Designing a minibinder against a RelE/ParE family toxin

The target is a type II toxin-antitoxin system RelE/ParE family toxin from Bacillaceae.

Target sequence: MEIKSNNDYEVIWIDRARIKLAEMSKFNIDPNLVFRRSLSLLSKDPKKVAYDLVNTDNDVGYEFNGYYWILINNVIVIYEVLDNENKVLVDASFFANTAWAHYVFWHIEPEDWDDIKF

Starting binder: GPENYSEIKEEIQKSDPGDVEPILYFLEKNSSLISREEKYELLEIIKERMTDPADKKVVQSFIEISQ

Here is the predicted structure of the unmutated complex.
Amino acid sequence: MEIKSNNDYEVIWIDRARIKLAEMSKFNIDPNLVFRRSLSLLSKDPKKVAYDLVNTDNDVGYEFNGYYWILINNVIVIYEVLDNENKVLVDASFFANTAWAHYVFWHIEPEDWDDIKF
Amino acid sequence: GPENYSEIKEEIQKSDPGDVEPILYFLEKNSSLISREEKYELLEIIKERMTDPADKKVVQSFIEISQ
């Protein structure tokens, strides 16, 4: 369900991000709950609710450098804010409980560097 | 690529029932060619085709977040 307001941002998940979110049902994640929560959290003040900007040297995560991210129910949600369109575009989502995510988003070095390769 | 509902359905029916992600992406990429009702019909067909219950759950979750 989308929150409607003249001042609210429209939150849009791109196809790839939605499919990835659905796949997280395999990790005991409720994708619908994450989706609905993202609409509520990101529609008001998406830049202020962000945990941080992505900033990593990882060869996969680097593509998202400068994008906002937030954690919702063990899912990393990566997004950009299009102020001129009053939209939030969710570009990607990832399960948070992995060595890769711990490194990319929280800068925690892995015990084995091979664990953070895709 | 496919031009209509029948061609999209044919491709879905040929797909690997062990690999859910490519067929969901294929449907989404071509969803502008079909109605919303047709899209949900095809999603149910995809769900029935998946051999792994975990993959059926993925399709069901995708149905729920695509509304």

Every structure and effect here is a computer prediction, with nothing measured in a lab.

Problem: The starting binder is our first template, the design to beat. What does E28Y do in its second helix?

Solution: Predicted binding is far weaker. The binder's Glu28 sits against the target's Asp15, despite their like charges, and forms a salt bridge with target Arg18. Tyrosine cannot supply that charge pairing, a plausible cause, though the new complex is too uncertain to inspect.

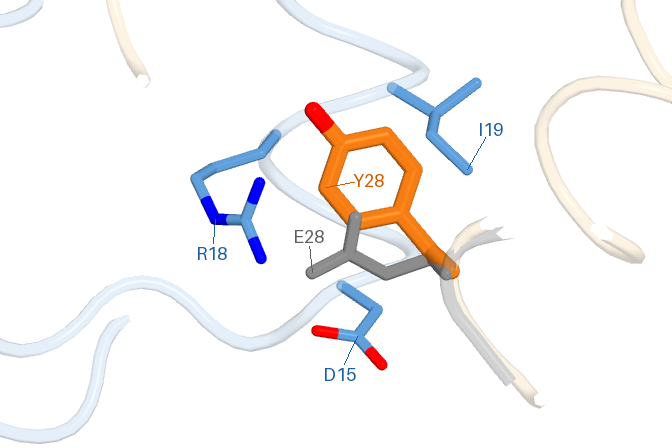
E28Y overlaid on the template's pose, with the old side chain in gray, the new one in orange, and target Asp15, Arg18 and Ile19 in blue. Throughout, dashed lines are the polar contacts of just the one model drawn; the text follows the consensus of the predictions, so the two can differ.

Problem: What about E28Q, which keeps the shape and removes the charge?

Solution: This too is computed to be strongly unfavorable. Gln28 still touches target Asp15 and now hydrogen bonds to it, but the salt bridge is gone. Both mutations suggest that attraction to target Arg18 outweighs repulsion from Asp15.

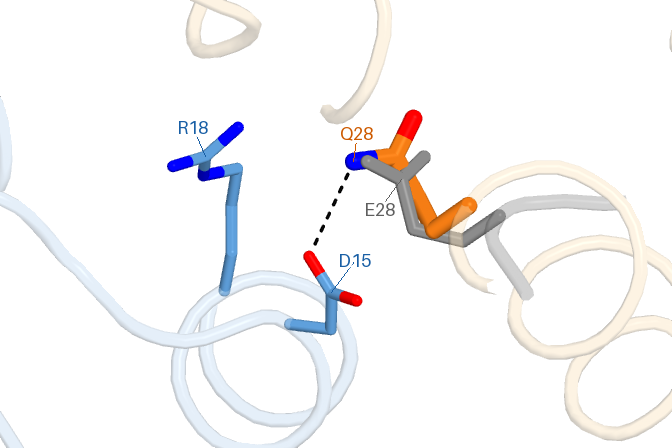
E28Q beside target Asp15 and Arg18.

Problem: How does V58G, in the binder's fourth helix, fare?

Solution: It makes predicted binding much weaker. Val58 nestles against target Ala22, Glu23 and Lys26, whereas glycine only grazes Ala22 and Ser25. The binder's Asp55 also loses its salt bridge to target Lys26, and its Ile65 loses contact with target Leu21. A new hydrogen bond from binder Glu64 to target Asn32 apparently cannot compensate.

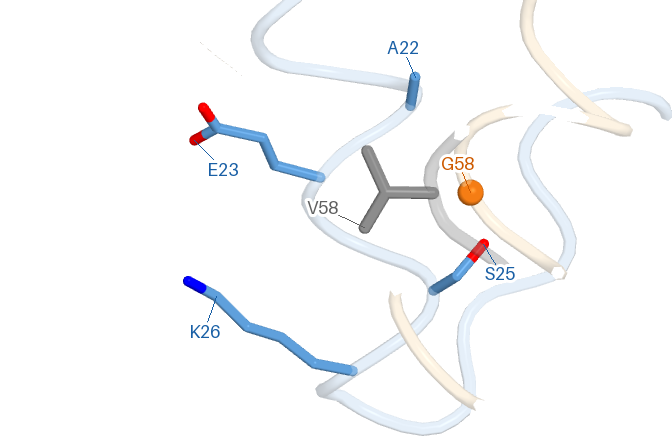
V58G with target Ala22, Glu23, Ser25 and Lys26.

Problem: What happens next door, with K57A?

Solution: The mutation is computed to be highly unfavorable. The binder's Lys57 rests against target Ser25, which alanine may be too short to reach. The design has no reliable placement on the target to confirm this.

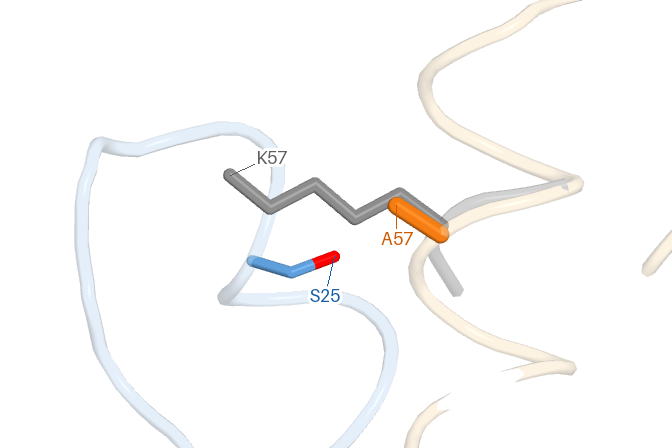
K57A overlaid on the template's pose, near target Ser25.

Problem: What comes of making S61N and F62N together?

Solution: Predicted binding is far weaker. In the template, Ser61 touches target Ala22 and Pro31, while Phe62 lies against target Arg18, Ile19 and Ala22. Losing the aromatic ring could be costly, but the new contacts are uncertain and this design cannot separate the mutations.

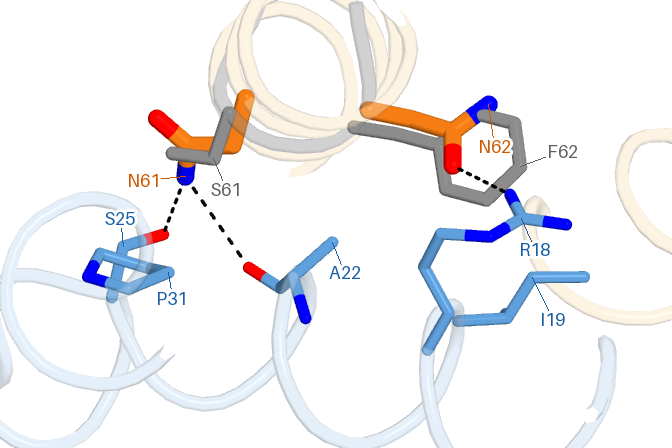
S61N and F62N among target Arg18, Ile19, Ala22, Ser25 and Pro31.

Problem: How does an aromatic ring do at binder position 57, with K57F?

Solution: It is computed to be very unfavorable. A rigid ring replaces the flexible, charged lysine beside target Ser25, and no dependable arrangement emerges. Bulk alone does not seem to be what alanine lacked.

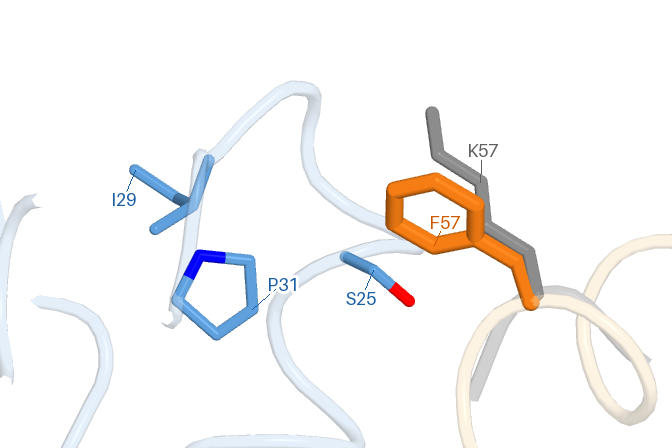
K57F overlaid on the template's pose, with target Ser25, Ile29 and Pro31.

Problem: What is the effect of I65V, which removes one carbon?

Solution: Predicted binding becomes much weaker. The binder's Ile65 fits among target Arg18, Leu21, Ala22, Asn32 and Phe35. Valine is also hydrophobic but may underfill this patch, although its own contacts cannot be read with confidence.

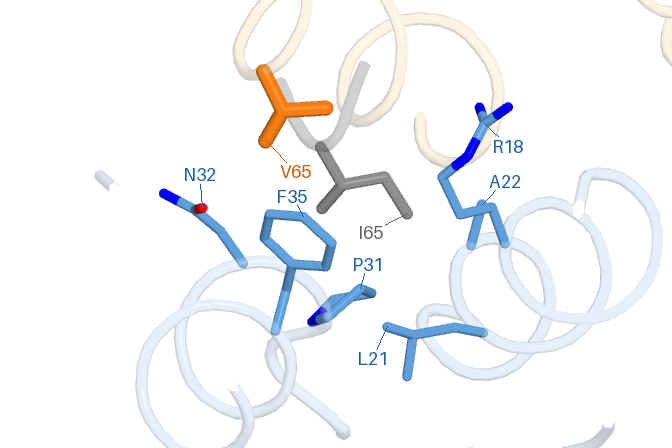
I65V overlaid on the template's pose, amid target Arg18, Leu21, Ala22, Asn32 and Phe35.

Problem: What does N30Y do in the binder's second helix?

Solution: Predicted binding is essentially unchanged. Neither asparagine nor tyrosine makes lasting contact with the target here, which probably explains it. The mutation is not kept.

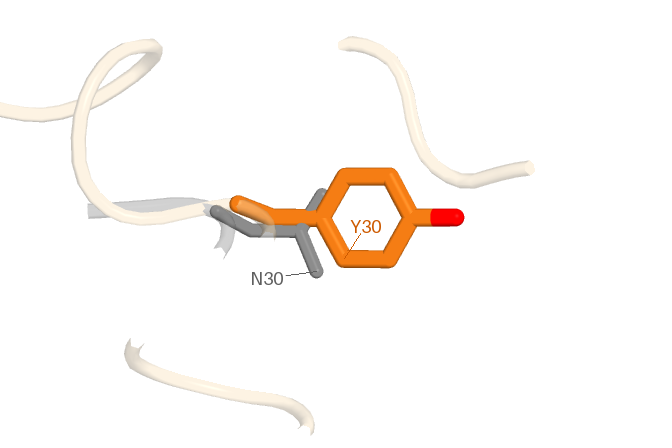
N30Y, with no target residue near enough to draw.

Problem: How does the pair A54Q and S61R perform?

Solution: Together they are computed to be strongly unfavorable. The template's Ala54 touches target Lys26, and its Ser61 sits against target Ala22 and Pro31. Longer side chains might crowd either spot, but the modelled complex is unreliable and neither mutation can be singled out.

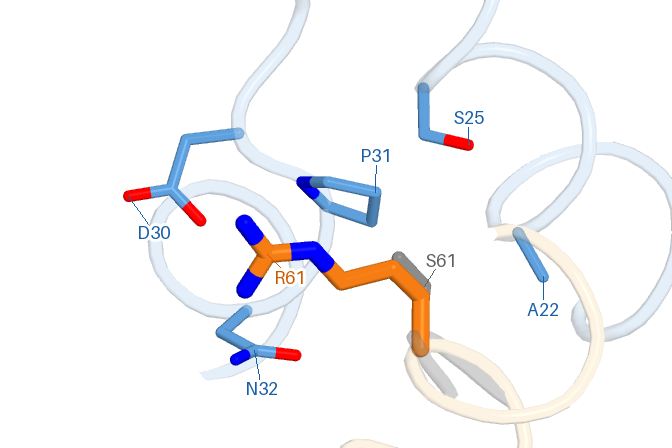
S61R with target Ala22, Ser25, Asp30, Pro31 and Asn32.

Problem: And A54P on its own?

Solution: Predicted binding is far weaker. Proline lacks the backbone hydrogen that helices use for bonding, so it may disturb the fourth helix where binder Ala54 meets target Lys26. Without a trustworthy structure, that remains a guess.

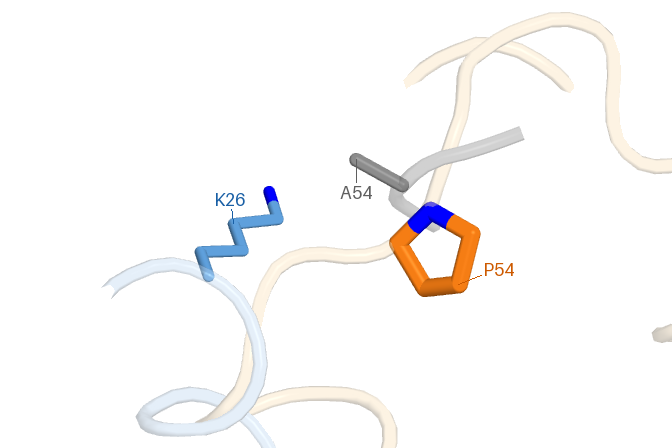
A54P overlaid on the template's pose, beside target Lys26.

Problem: What about a polar, uncharged side chain, with K57Q?

Solution: The change is computed to be highly unfavorable, and the binder's placement is unclear. Small, aromatic and polar replacements have now all lost to lysine, suggesting that its charge or reach matters. Its contact with target Ser25 does not by itself explain such large effects.

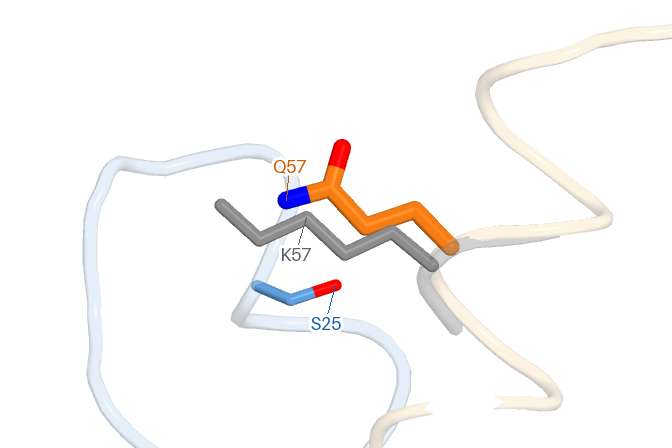
K57Q next to target Ser25.

Problem: What does S61N do alone?

Solution: Predicted binding is stronger, and this design becomes the template. Asn61 keeps serine's contacts with target Ala22 and Pro31, and adds hydrogen bonds to target Ser25 and the backbone of Ala22. Its amide seems to reach partners that serine cannot. This also points to F62N, alone or in combination, as the trouble in the earlier pair.

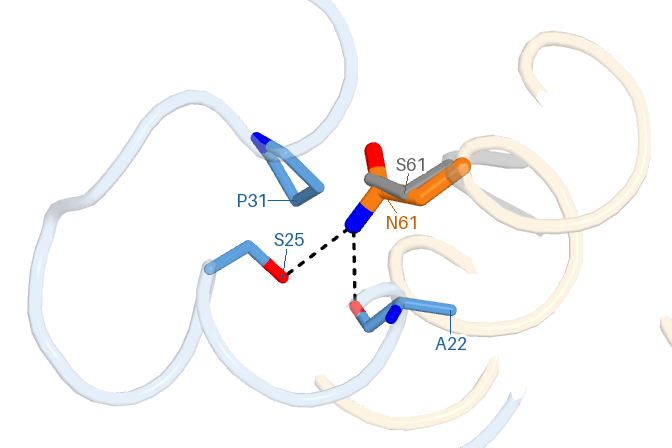
S61N with target Ala22, Ser25 and Pro31.

Problem: With Asn61 in place, what follows from E3K and F62Y?

Solution: The pair is computed to be favorable, and both join the template. Tyr62 preserves the ring's packing against target Arg18, Ile19 and Ala22 while adding a hydrogen bond to Arg18. Binder Glu64 also gains a hydrogen bond to target Asn32. Binder position 3 lies in a loop with no consistent target contact before or after, so F62Y is the likelier contributor, but no design isolates it.

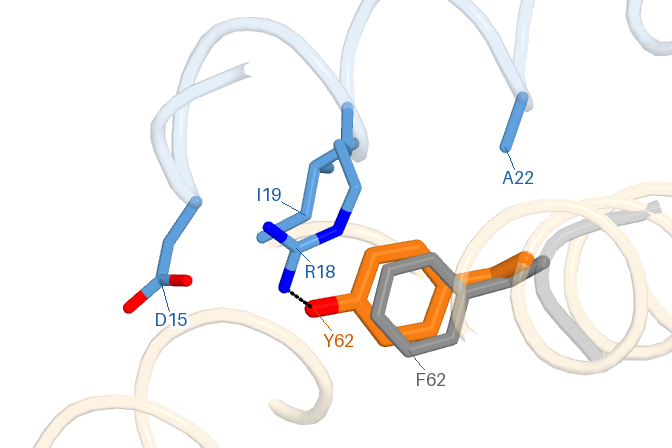
F62Y with target Asp15, Arg18, Ile19 and Ala22.

Problem: How does this template respond to N61L?

Solution: Its predicted binding turns much weaker. Leucine is about asparagine's size but cannot make the hydrogen bonds to target Ala22 and Ser25, and it retains only the contact with Pro31. The site appears to reward polar bonding over simple filling.

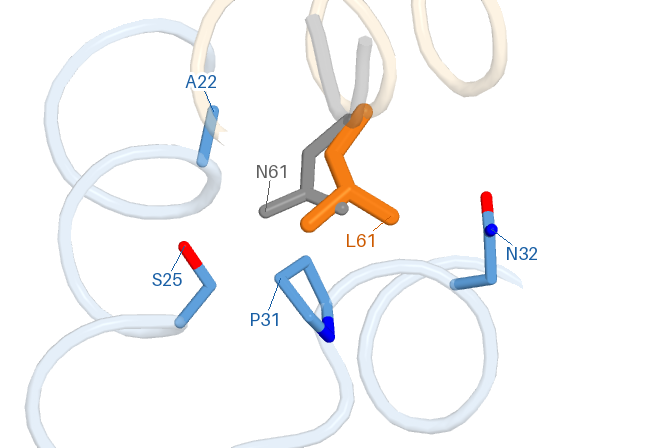
N61L near target Ala22, Ser25, Pro31 and Asn32.

Problem: What do E64L and I65W do together?

Solution: They are computed to be very unfavorable. Leucine cannot replace Glu64's hydrogen bond to target Asn32, and tryptophan may be too large for the patch that binder Ile65 occupies. No convincing complex is predicted, and either mutation could be responsible.

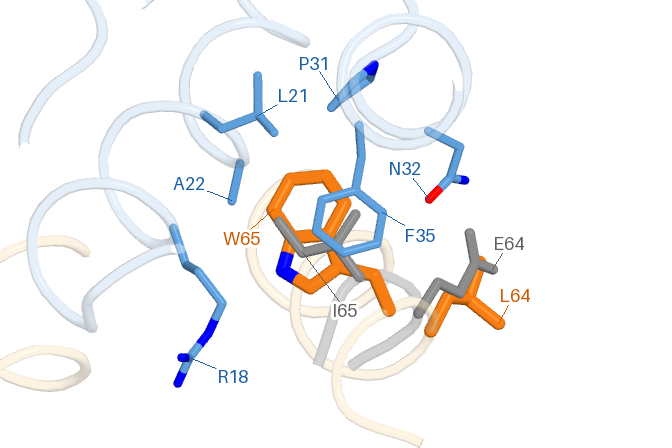
E64L and I65W among target Arg18, Leu21, Ala22, Pro31, Asn32 and Phe35.

Problem: What happens when Y25E and N61D add negative charge?

Solution: Predicted binding is weaker. The binder's Tyr25 lies against target Arg16 and Ile19, while Glu25 only brushes Ile19. Asp61 keeps contact with target Pro31 but loses the hydrogen bonds to Ala22 and Ser25, perhaps because it lacks asparagine's donor group. Elsewhere, binder Ala54 gains contact with target Lys26 and binder Ile65 loses target Ala22. The cost cannot be divided between the mutations.

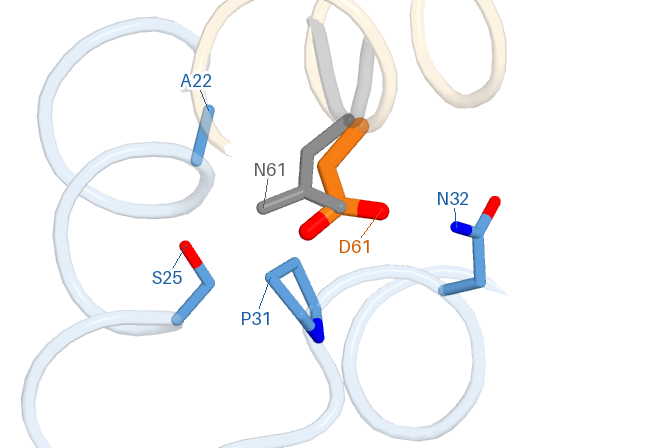
N61D beside target Ala22, Ser25, Pro31 and Asn32.

Problem: What does the charge reversal E64R bring?

Solution: It is computed to be unfavorable. Glu64's hydrogen bond to target Asn32 disappears, and Arg64 finds no stable partner on the target. Binder Asn61 also loses its hydrogen bonds to target Ala22 and Ser25, so Glu64 may help hold this stretch of helix in position.

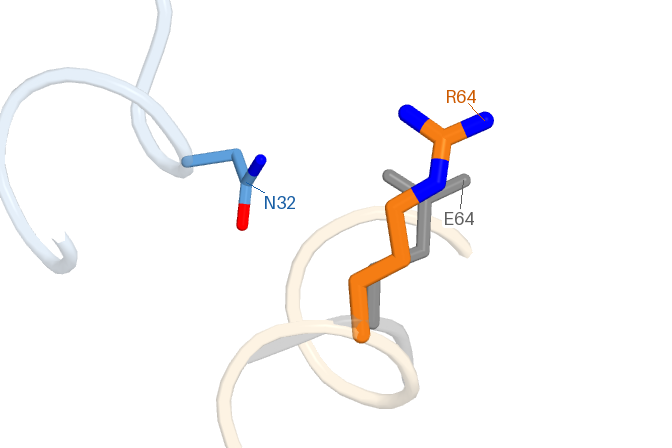
E64R near target Asn32.

The best design overall carries E3K, S61N and F62Y, and its predicted binding is stronger than the starting binder's, with a confidently modelled interface.

Final binder: GPKNYSEIKEEIQKSDPGDVEPILYFLEKNSSLISREEKYELLEIIKERMTDPADKKVVQNYIEISQ

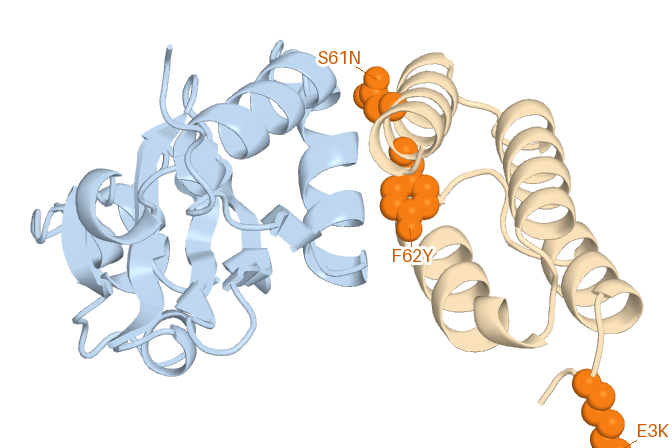
The final complex, with the target in pale blue, the binder in pale orange, and the side chains changed by E3K, S61N and F62Y as orange spheres.

For this target, the predictions favor a binder whose fourth helix combines close packing with well-placed polar groups. Val58 and an aromatic ring at 62 cover the target helix around Ala22, with tyrosine adding a hydrogen bond to target Arg18. Ile65 fits the patch by target Leu21 and Phe35. Asparagine is the best residue tried at 61, bonding to target Ser25 and the Ala22 backbone, while Glu64 reaches target Asn32.

Around that core, the predictions favor Glu28 opposite target Arg18 and Lys57 beside target Ser25. The final model also pairs binder Asp55 with target Lys26 and binder Glu21 with target Lys20, and sets binder Leu24 and Tyr25 against target Ile19, though none of these is tested alone. The changes to avoid are neutralizing binder position 28 or 57, shrinking 58 or 65, placing proline at 54 or leucine at 61, reversing the charge at 64 and, probably, removing the ring at 62.